# Antibody substitutions at an arginine-centered site on a Bacteroidota RNA-binding protein

An arginine projecting from a helix marked the site on the target, an RNA-binding protein from Bacteroidota. In the starting antibody Fv, two heavy-chain glutamates paired with its charge while a light-chain leucine lay against it. All structures and binding outcomes described here were computed, and none was measured experimentally.

Target sequence: MRLMVSSLPADFDKYALQRLFSPFGWVSFAKVYYDPITMRSTRKGLVEMEDPAQARAAMEALQGRMLGQNPLKIKEAKEKQ

Starting Fv: VH: QVQLQESGAEVMKPGASVKISCKATGYTITRGSMEWVKQRPGHGLEWIGEILVKEGDTYYNEKFKGKATFTADTSSNTAYMQLSSLTSEDSAVYYCARTDYPDGYWGQGTTLTVSS VL: DIELTQSPATLSVTPGDSVSLSCRASQSVLNLLHWYQQKSHESPRLLIKYGSESASGIPSRFSGSGSGTDFTLSINSVETEDFGMYFCQQLLYSPLTFGGGTKLEIK

Backbone model:
């Protein structure tokens, strides 16, 4: 199950993003999106968790959590190709 | 039962290299990371770095870049750390560890003695 | 690097006393902090994971509290087997640094 995460702290990399979700279960991968011109974080990421129940528990627990200046936003990512 | 079994104690001369192994049982090392930690007598614990075995990504504490190199062999479920250009400051106990989900597991430690 | 400051450095107590050990981070690590016990000639043993969750098989006299920058390990009614070193580790930002430790010793 894939989760889209927004409003990440600017200093969050894929490592910190993985660590944020790992208390809730097995994380398959984590990715942070960067602006290709400025090389700055877009503050958005993608997390994949093996167990959908663990992913839903993480989303419920972390939704709205203040990590930086804005509350964390998490939603289920729609399936792509 | 998760268990991390490290290779035995090593006595090495300055300038040599050593490779410490960490065999995991009870879980597959491609799930998550394997971490390495140094402990010297009278010092605390120093995190050396980790390997995300599935993707092969490595993360090193800046202090250990060029000193430590991480590898893994998924067929034997074993992680390795190589220490190069040994000095007396490398004499320590070295642990492999996993501090991520679901629990924290540590190897028994590998004592490295570097003496001329 | 995130600095973890543990206090006190040494804590001398009698079995049956209740104690609190402090770990203070130089910046927020959320709840991503572990507490370990290490006895002489042994590897670290995980006591408390993620600030407050008890690890498997840990006696209920051990509890953790705090988040962000200030964390506490509490031992309710210290037993003779509890004497040793206690370390905290933060798990959010690489390098995953450890505190300097608190020695729990018999008075």
């Amino acid at each position: 199950m894939r989760l889209m995460v927004s409003s990440l702290p600017a200093d969050f990399d894929k490592y910190a993003l993985q660590r944020l979700f790992s208390p809730f279960g097995w994380v398959s991968f984590a990715k942070v999106y960067y602006d290709p011109i400025t090389m700055r974080s877009t503050r958005k990421g993608l997390v994949e968790m093996e167990d959908p129940a663990q992913a839903r528990a993480a989303m419920e627990a972390l939704q709205g959590r203040m990590l930086g200046q804005n509350p964390l936003k998490i939603k289920e990512a729609k399936e792509k190709q | 039962q998760v268990q991390l079994q490290e290779s035995g104690a090593e006595v090495m001369k300055p300038g040599a290299s050593v490779k410490i192994s960490c065999k995991a049982t009870g879980y597959t090392i491609t799930r998550g990371s394997m971490e390495w930690v140094k402990q010297r007598p009278g010092h605390g614990l120093e995190w050396i770095g980790e390997i995300l075995v599935k993707e092969g990504d490595t993360y090193y504490n800046e202090k250990f870049k060029g000193k430590a190199t991480f590898t893994a062999d998924t067929s034997s479920n074993t992680a390795y750390m190589q220490l190069s250009s040994l000095t007396s400051e490398d004499s320590a106990v070295y642990y492999c560890a996993r501090t991520d989900y679901p629990d924290g597991y540590w190897g028994q430690g590998t004592t490295l003695t570097v003496s001329s | 690097d995130i600095e973890l400051t543990q206090s006190p450095a040494t804590l001398s107590v009698t079995p049956g006393d209740s104690v609190s050990l402090s770990c203070r981070a130089s910046q927020s690590v959320l709840n991503l902090l572990h507490w370990y016990q290490q006895k002489s000639h042994e590897s670290p043993r995980l006591l408390i994971k993620y600030g407050s969750e008890s690890a498997s098989g840990i006696p209920s006299r051990f509890s953790g509290s705090g988040s962000g920058t200030d964390f506490t390990l509490s031992i309710n009614s210290v037993e003779t087997e509890d004497f040793g070193m206690y370390f905290c580790q933060q798990l959010l930002y690489s390098p995953l640094t450890f505190g300097g430790g608190t020695k729990l010793e018999i008075k």

Binder residues are marked HC (heavy chain) or LC (light chain), and unmarked residues belong to the target. Numbering is sequential along each chain.

## Design 1

LC Leu32Gly + LC Leu91Gly was evaluated and predicted to bind far more weakly than the parent, meaning the best design so far. LC Leu32 had rested against Arg19 and Pro23, while LC Leu91 only grazed Arg19. No reliable complex was obtained, perhaps because the glycines removed nonpolar surface and loosened two loops.

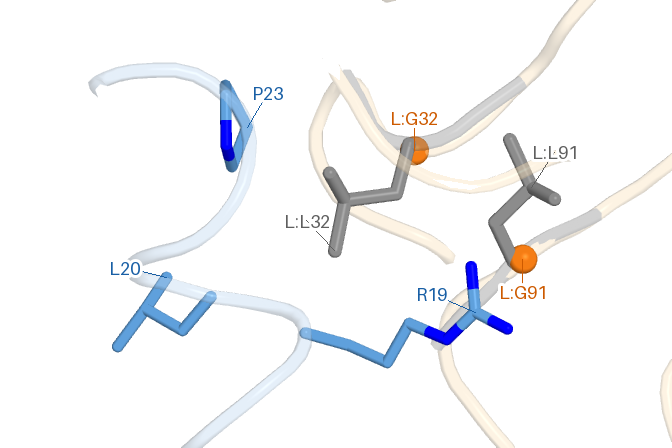
LC Leu32Gly + LC Leu91Gly is overlaid on the parent's pose, with old side chains gray, new ones orange, and target Arg19, Leu20 and Pro23 blue. Each close-up shows one of several predicted models, with close polar atoms joined by dashes; a bond that most other predictions lack is treated as absent in the text.

## Design 2

Versus the parent, LC Leu32Asp was predicted to be much the weaker binder. It could not be placed confidently on the target. Although Arg19 offered a positive charge nearby, a short carboxylate probably made a poor replacement for leucine against the nonpolar ring of Pro23.

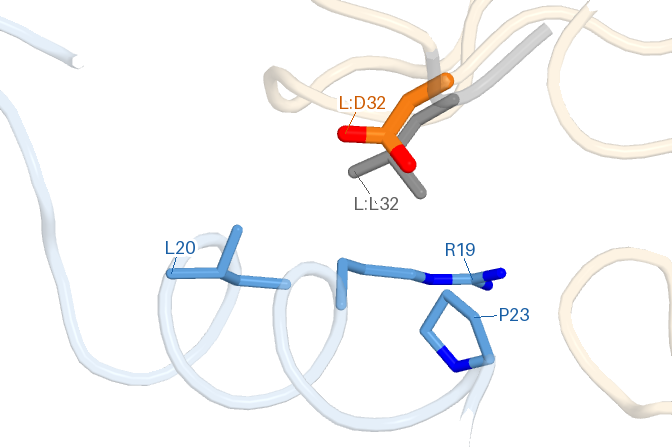
LC Leu32Asp is overlaid on the parent's pose beside Arg19, Leu20 and Pro23.

## Design 3

HC Arg31Leu + LC Leu32Glu was strongly unfavorable for predicted binding, leaving no dependable pose. HC Arg31 had lain against Trp26 and formed a salt bridge with target Glu50. Losing that charge, placing an acid beside Pro23, or both could have been responsible.

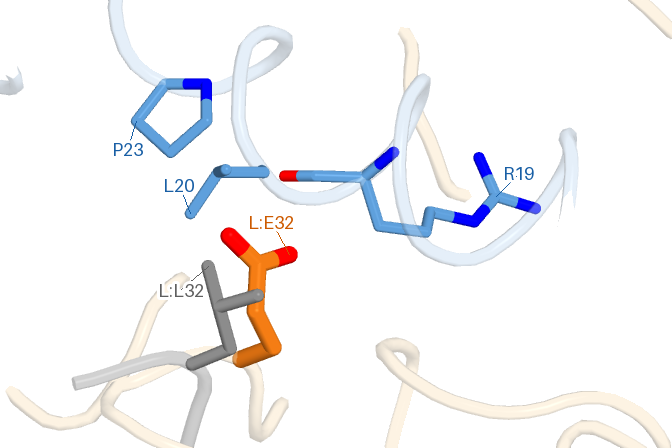
LC Leu32Glu is shown with Arg19, Leu20 and Pro23.

## Design 4

Of the parent and the HC Tyr101Asn variant, the better predicted binder was the parent, by far. This CDR-H3 tyrosine had covered Phe24, Gly25 and Trp26 and hydrogen-bonded to Gln54. Without a reliable pose, it was unclear whether the lost contacts or asparagine itself caused the decline.

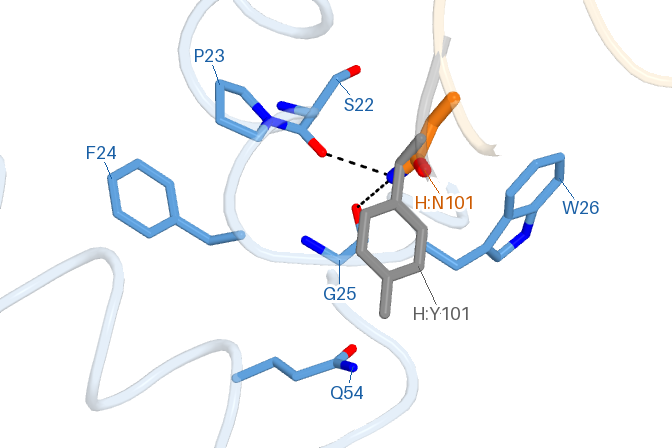
HC Tyr101Asn is shown with Phe24, Gly25, Trp26 and Gln54.

## Design 5

LC Ser94Arg + LC Leu96Phe was modelled as binding far more weakly than the parent. Both original CDR-L3 residues had contacted Tyr15, and the variant found no convincing placement. Positive charge near Arg19 or crowding by the larger side chains could explain this.

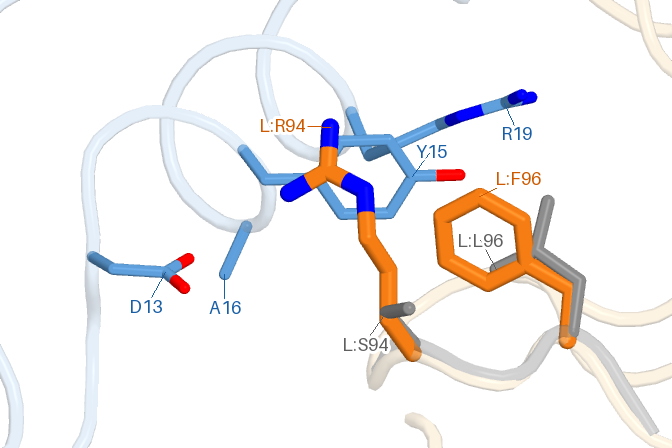
LC Ser94Arg + LC Leu96Phe is overlaid on the parent's pose near Tyr15 and Arg19.

## Design 6

Against the parent, LC Tyr50Arg + LC Leu92Phe was expected to be a much weaker binder. LC Tyr50 had leaned on Pro23, and LC Leu92 on Phe12 and Ala16. One nonpolar contact thus received a charge and the other extra bulk, but no trustworthy pose emerged and their effects could not be separated.

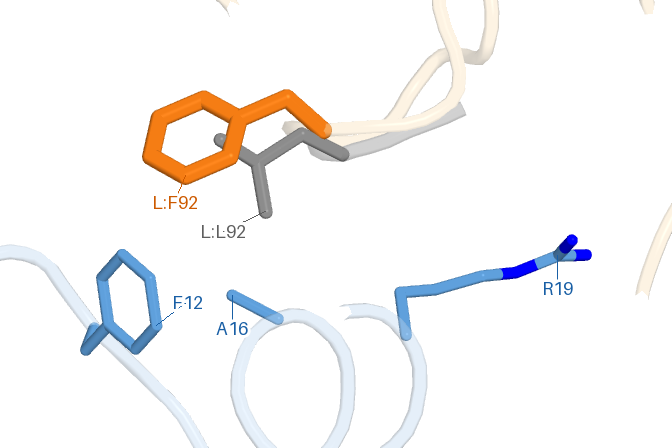
LC Leu92Phe is overlaid on the parent's pose beside Phe12, Ala16 and Arg19.

## Design 7

LC Leu92Ile + LC Leu96Phe was highly unfavorable for computed binding and gave no reliable complex. The leucines had met Phe12, Ala16 and Tyr15 between them. Both replacements were also hydrophobic, suggesting that shape mattered at one or both positions.

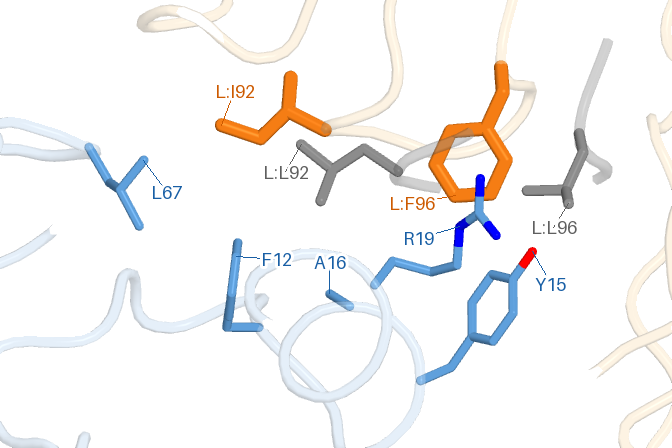
LC Leu92Ile + LC Leu96Phe is shown with Phe12, Tyr15, Ala16 and Arg19.

## Design 8

Between the parent and HC Arg31Lys, the better predicted binder was the variant, which became the new parent. The lysine only brushed Trp26 and lacked arginine's salt bridge to target Glu50, which HC Lys54 took over. LC Leu91 gained packing and a backbone hydrogen bond with Arg19, while HC Glu50 lost its bridge to that residue. The benefit therefore seemed to arise from a wider rearrangement.

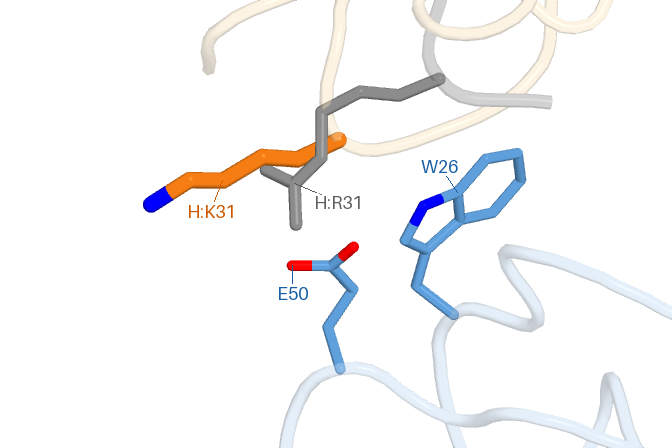
HC Arg31Lys is shown with target Trp26 and Glu50.

## Design 9

HC Asp100Leu + LC Ser94Asn was evaluated, predicted to bind more strongly than the parent, and carried forward. HC position 100 exchanged a salt bridge to Arg19 for packing against Arg19 and Ser22. LC position 94 traded contact with Tyr15 for a hydrogen bond to Arg19.

Elsewhere, HC Glu50 regained its Arg19 bridge, HC Leu52 met Tyr15, and LC Leu96 met Arg19. The HC Lys54 bridge disappeared, as did the hydrogen bonds from HC Glu50 to Tyr15 and LC Leu91 to Arg19. Arginine has a nonpolar stem and a charged tip, so mixed surroundings plausibly suited it, although neither substitution could be credited alone.

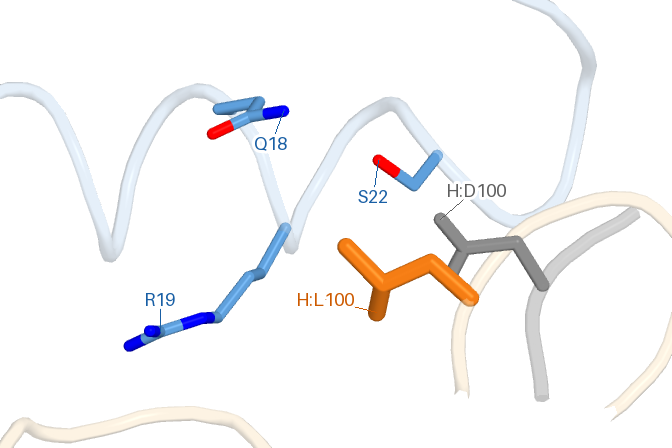
HC Asp100Leu is shown with Gln18, Arg19 and Ser22.

## Design 10

Versus the parent, LC Leu96Tyr was computed to be far weaker. The leucine had sat against Arg19, and the variant had no dependable pose. Together with both phenylalanine-containing variants at this position, the result suggested too little room for an aromatic ring.

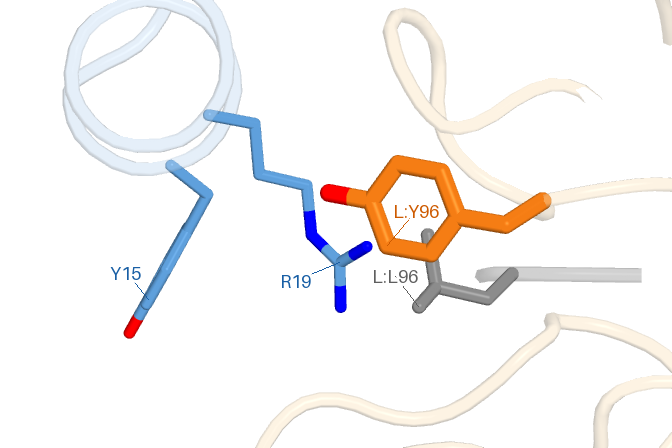
LC Leu96Tyr is shown with Tyr15 and Arg19.

## Design 11

LC Tyr93Asn was strongly unfavorable for modelled binding. Tyrosine had lain across Asp11 and Phe12, whereas asparagine made no lasting contact, probably because it was too short to reach that loop. A restored backbone hydrogen bond from LC Leu91 to Arg19 did not compensate.

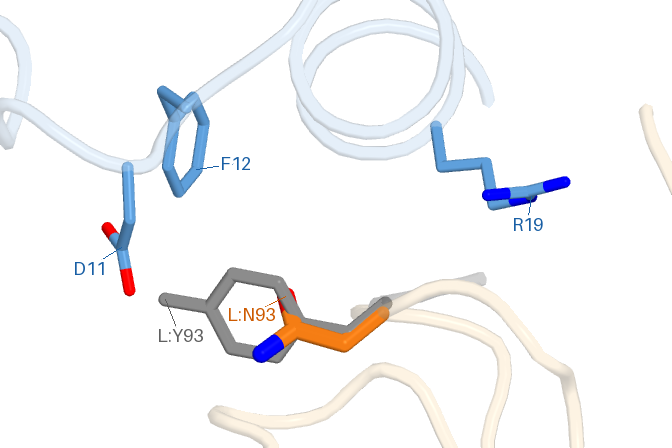
LC Tyr93Asn is shown with Asp11, Phe12 and Arg19.

## Design 12

Of the parent and HC Lys31Arg + HC Leu52Asn, the variant was predicted to bind better, and it became the parent. HC Lys31 had by then acquired packing against Trp26 and a bridge to target Glu50, and the restored arginine kept both. HC Asn52 gave up leucine's contact with Tyr15, while LC Tyr93 gained one with Ala16. These small changes did not clearly explain the improvement.

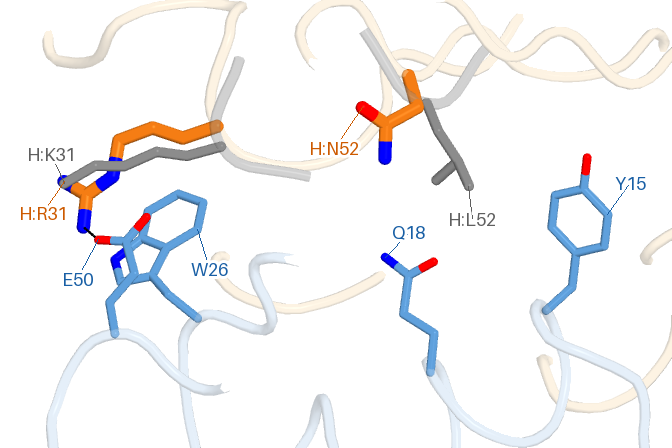
HC Lys31Arg + HC Leu52Asn is shown with target Tyr15, Trp26 and Glu50.

## Design 13

HC Glu55Asp + HC Pro102Leu was predicted to bind about as strongly as the parent, which was retained. HC position 55 lost its marginal contact with Ser28 and Phe29, and HC position 102 left Trp26. New hydrogen bonds, from HC Asp57 to Tyr15 and HC Tyr101 to Gln18, may have offset these losses.

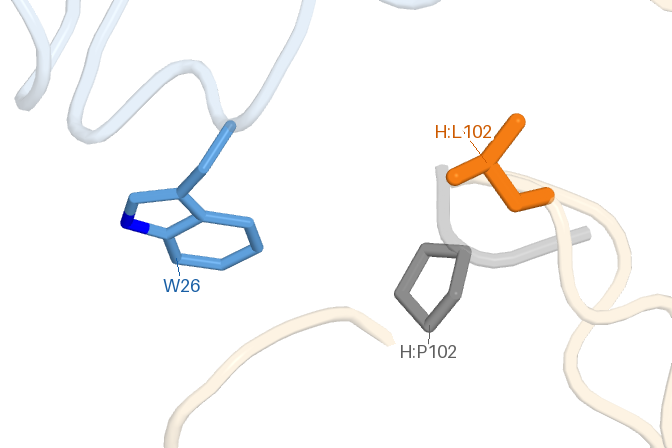
HC Pro102Leu is shown with Trp26.

## Design 14

Compared with the parent, HC Ser33Ala + HC Tyr101Gly was expected to bind about equally well and was not adopted. Neither residue at HC position 33 engaged the target steadily. Glycine lost tyrosine's packing and its hydrogen bond to Gln54, only skimming Ser22 and Trp26, while HC Pro102 picked up Gly25. The ring appeared dispensable in this background, despite the asparagine result in the starting Fv.

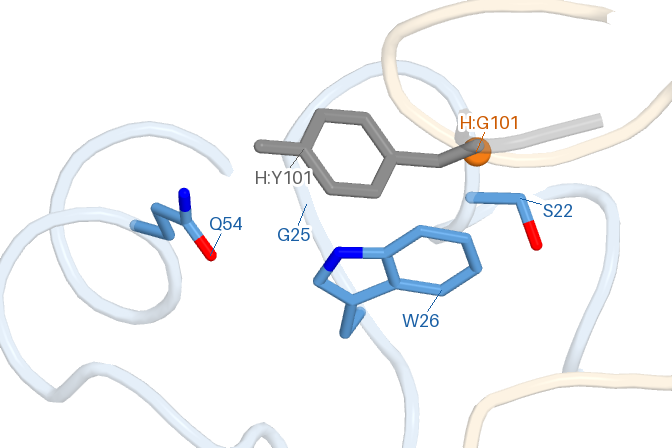
HC Tyr101Gly is shown with Ser22, Gly25, Trp26 and Gln54.

## Design 15

HC Pro102Tyr + LC Leu30Met was roughly neutral for predicted binding, so the parent stood. Methionine kept leucine's contact with Leu67 and also reached Leu20 and Arg65, and HC Tyr101 gained a hydrogen bond to the Val27 backbone. However, HC Tyr102 lacked proline's contact with Trp26, and LC Tyr93 released Asp11. Gains and losses apparently cancelled.

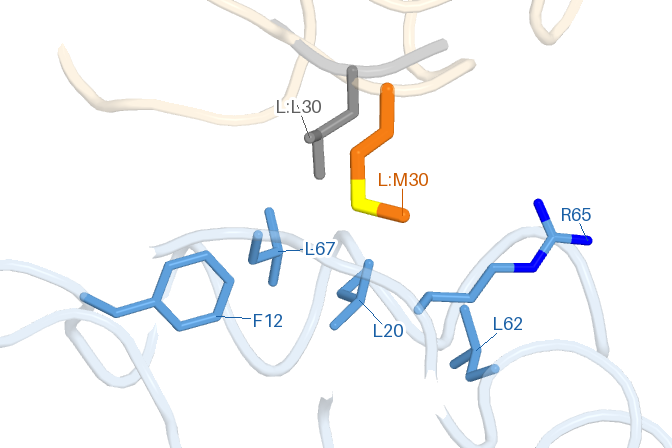
LC Leu30Met is shown with Leu20, Arg65 and Leu67.

## Design 16

Between the parent and HC Arg31Asn + LC Leu32Val, the predictions favored the parent by a wide margin. Asparagine still touched Trp26 but could not form the salt bridge to target Glu50. The shorter valine lost Pro23 and merely grazed Arg19. Either loss could have driven the decline.

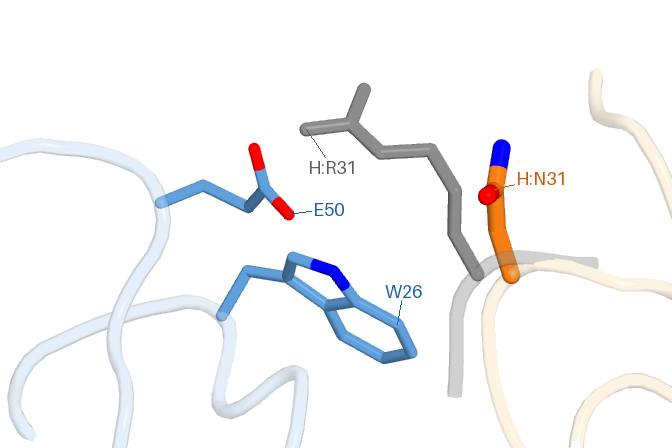
HC Arg31Asn is shown with target Trp26 and Glu50.

## Design 17

HC Arg31Asp + HC Tyr59Arg was computed to bind far more weakly than the parent. Aspartate lost the bridge to target Glu50 and most contact with Trp26. HC Arg59 preserved contact with Tyr15 and paired with Asp13, but sat close to the similarly charged Arg19. Repulsion at either site, along with lost packing at Ala16 and Ser22, probably outweighed the new bridge.

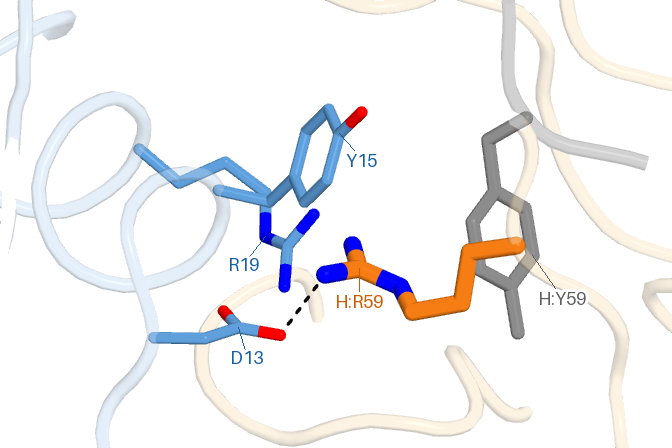
HC Tyr59Arg is shown with Asp13, Tyr15 and Arg19.

## Design 18

Versus the parent, LC Leu92Ala + LC Leu96Glu was predicted to be much weaker. Alanine gave up leucine's close fit against Phe12 and Ala16 and its backbone hydrogen bond to Arg19, and LC Tyr93 lost its hydrogen bond to Asp11. Glutamate stayed against Arg19 and added a salt bridge, but this and several gains on the heavy chain were evidently insufficient.

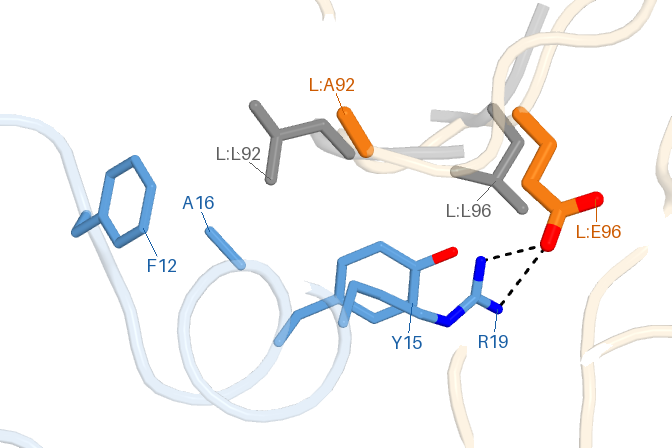
LC Leu92Ala + LC Leu96Glu is shown with Phe12, Tyr15, Ala16 and Arg19.

## The resulting Fv and the target's preferences

Design 12 was the best overall and was predicted to bind far better than the starting Fv. It carried HC Leu52Asn + HC Asp100Leu + LC Ser94Asn, with HC position 31 returned to arginine.

Final Fv: VH: QVQLQESGAEVMKPGASVKISCKATGYTITRGSMEWVKQRPGHGLEWIGEINVKEGDTYYNEKFKGKATFTADTSSNTAYMQLSSLTSEDSAVYYCARTLYPDGYWGQGTTLTVSS VL: DIELTQSPATLSVTPGDSVSLSCRASQSVLNLLHWYQQKSHESPRLLIKYGSESASGIPSRFSGSGSGTDFTLSINSVETEDFGMYFCQQLLYNPLTFGGGTKLEIK

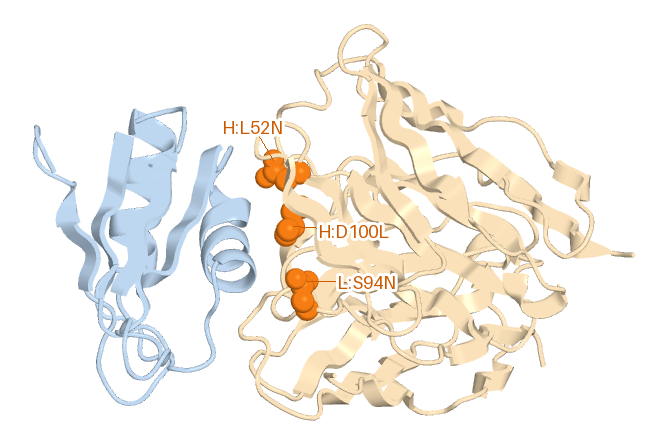
The final complex is shown with the target pale blue, the binder pale orange and the substituted side chains as orange spheres.

The predictions favored surrounding Arg19 with mixed chemistry: an acid at HC 50, hydrogen bonds from LC Asn94 and the LC 92 backbone, and leucines at HC 100 and LC 96. On the flanks, they favored leucine at LC 32 against Pro23, and leucine at LC 92 with tyrosine at LC 93 over Phe12 and Ala16. Every parent also kept a long basic residue at HC 31 near Trp26 and target Glu50, and tyrosines at HC 59 and LC 50, although these features were removed only in paired substitutions.

HC 55, HC 102, LC 30 and, in the final background, HC 101 tolerated change without predicted gain. The clearest things to avoid were an acid at LC 32, an aromatic ring at LC 96, and asparagine at LC 93 or, in the starting Fv, HC 101. Paired substitutions also argued against shrinking LC 32 or LC 92, or giving up existing packing for an extra salt bridge.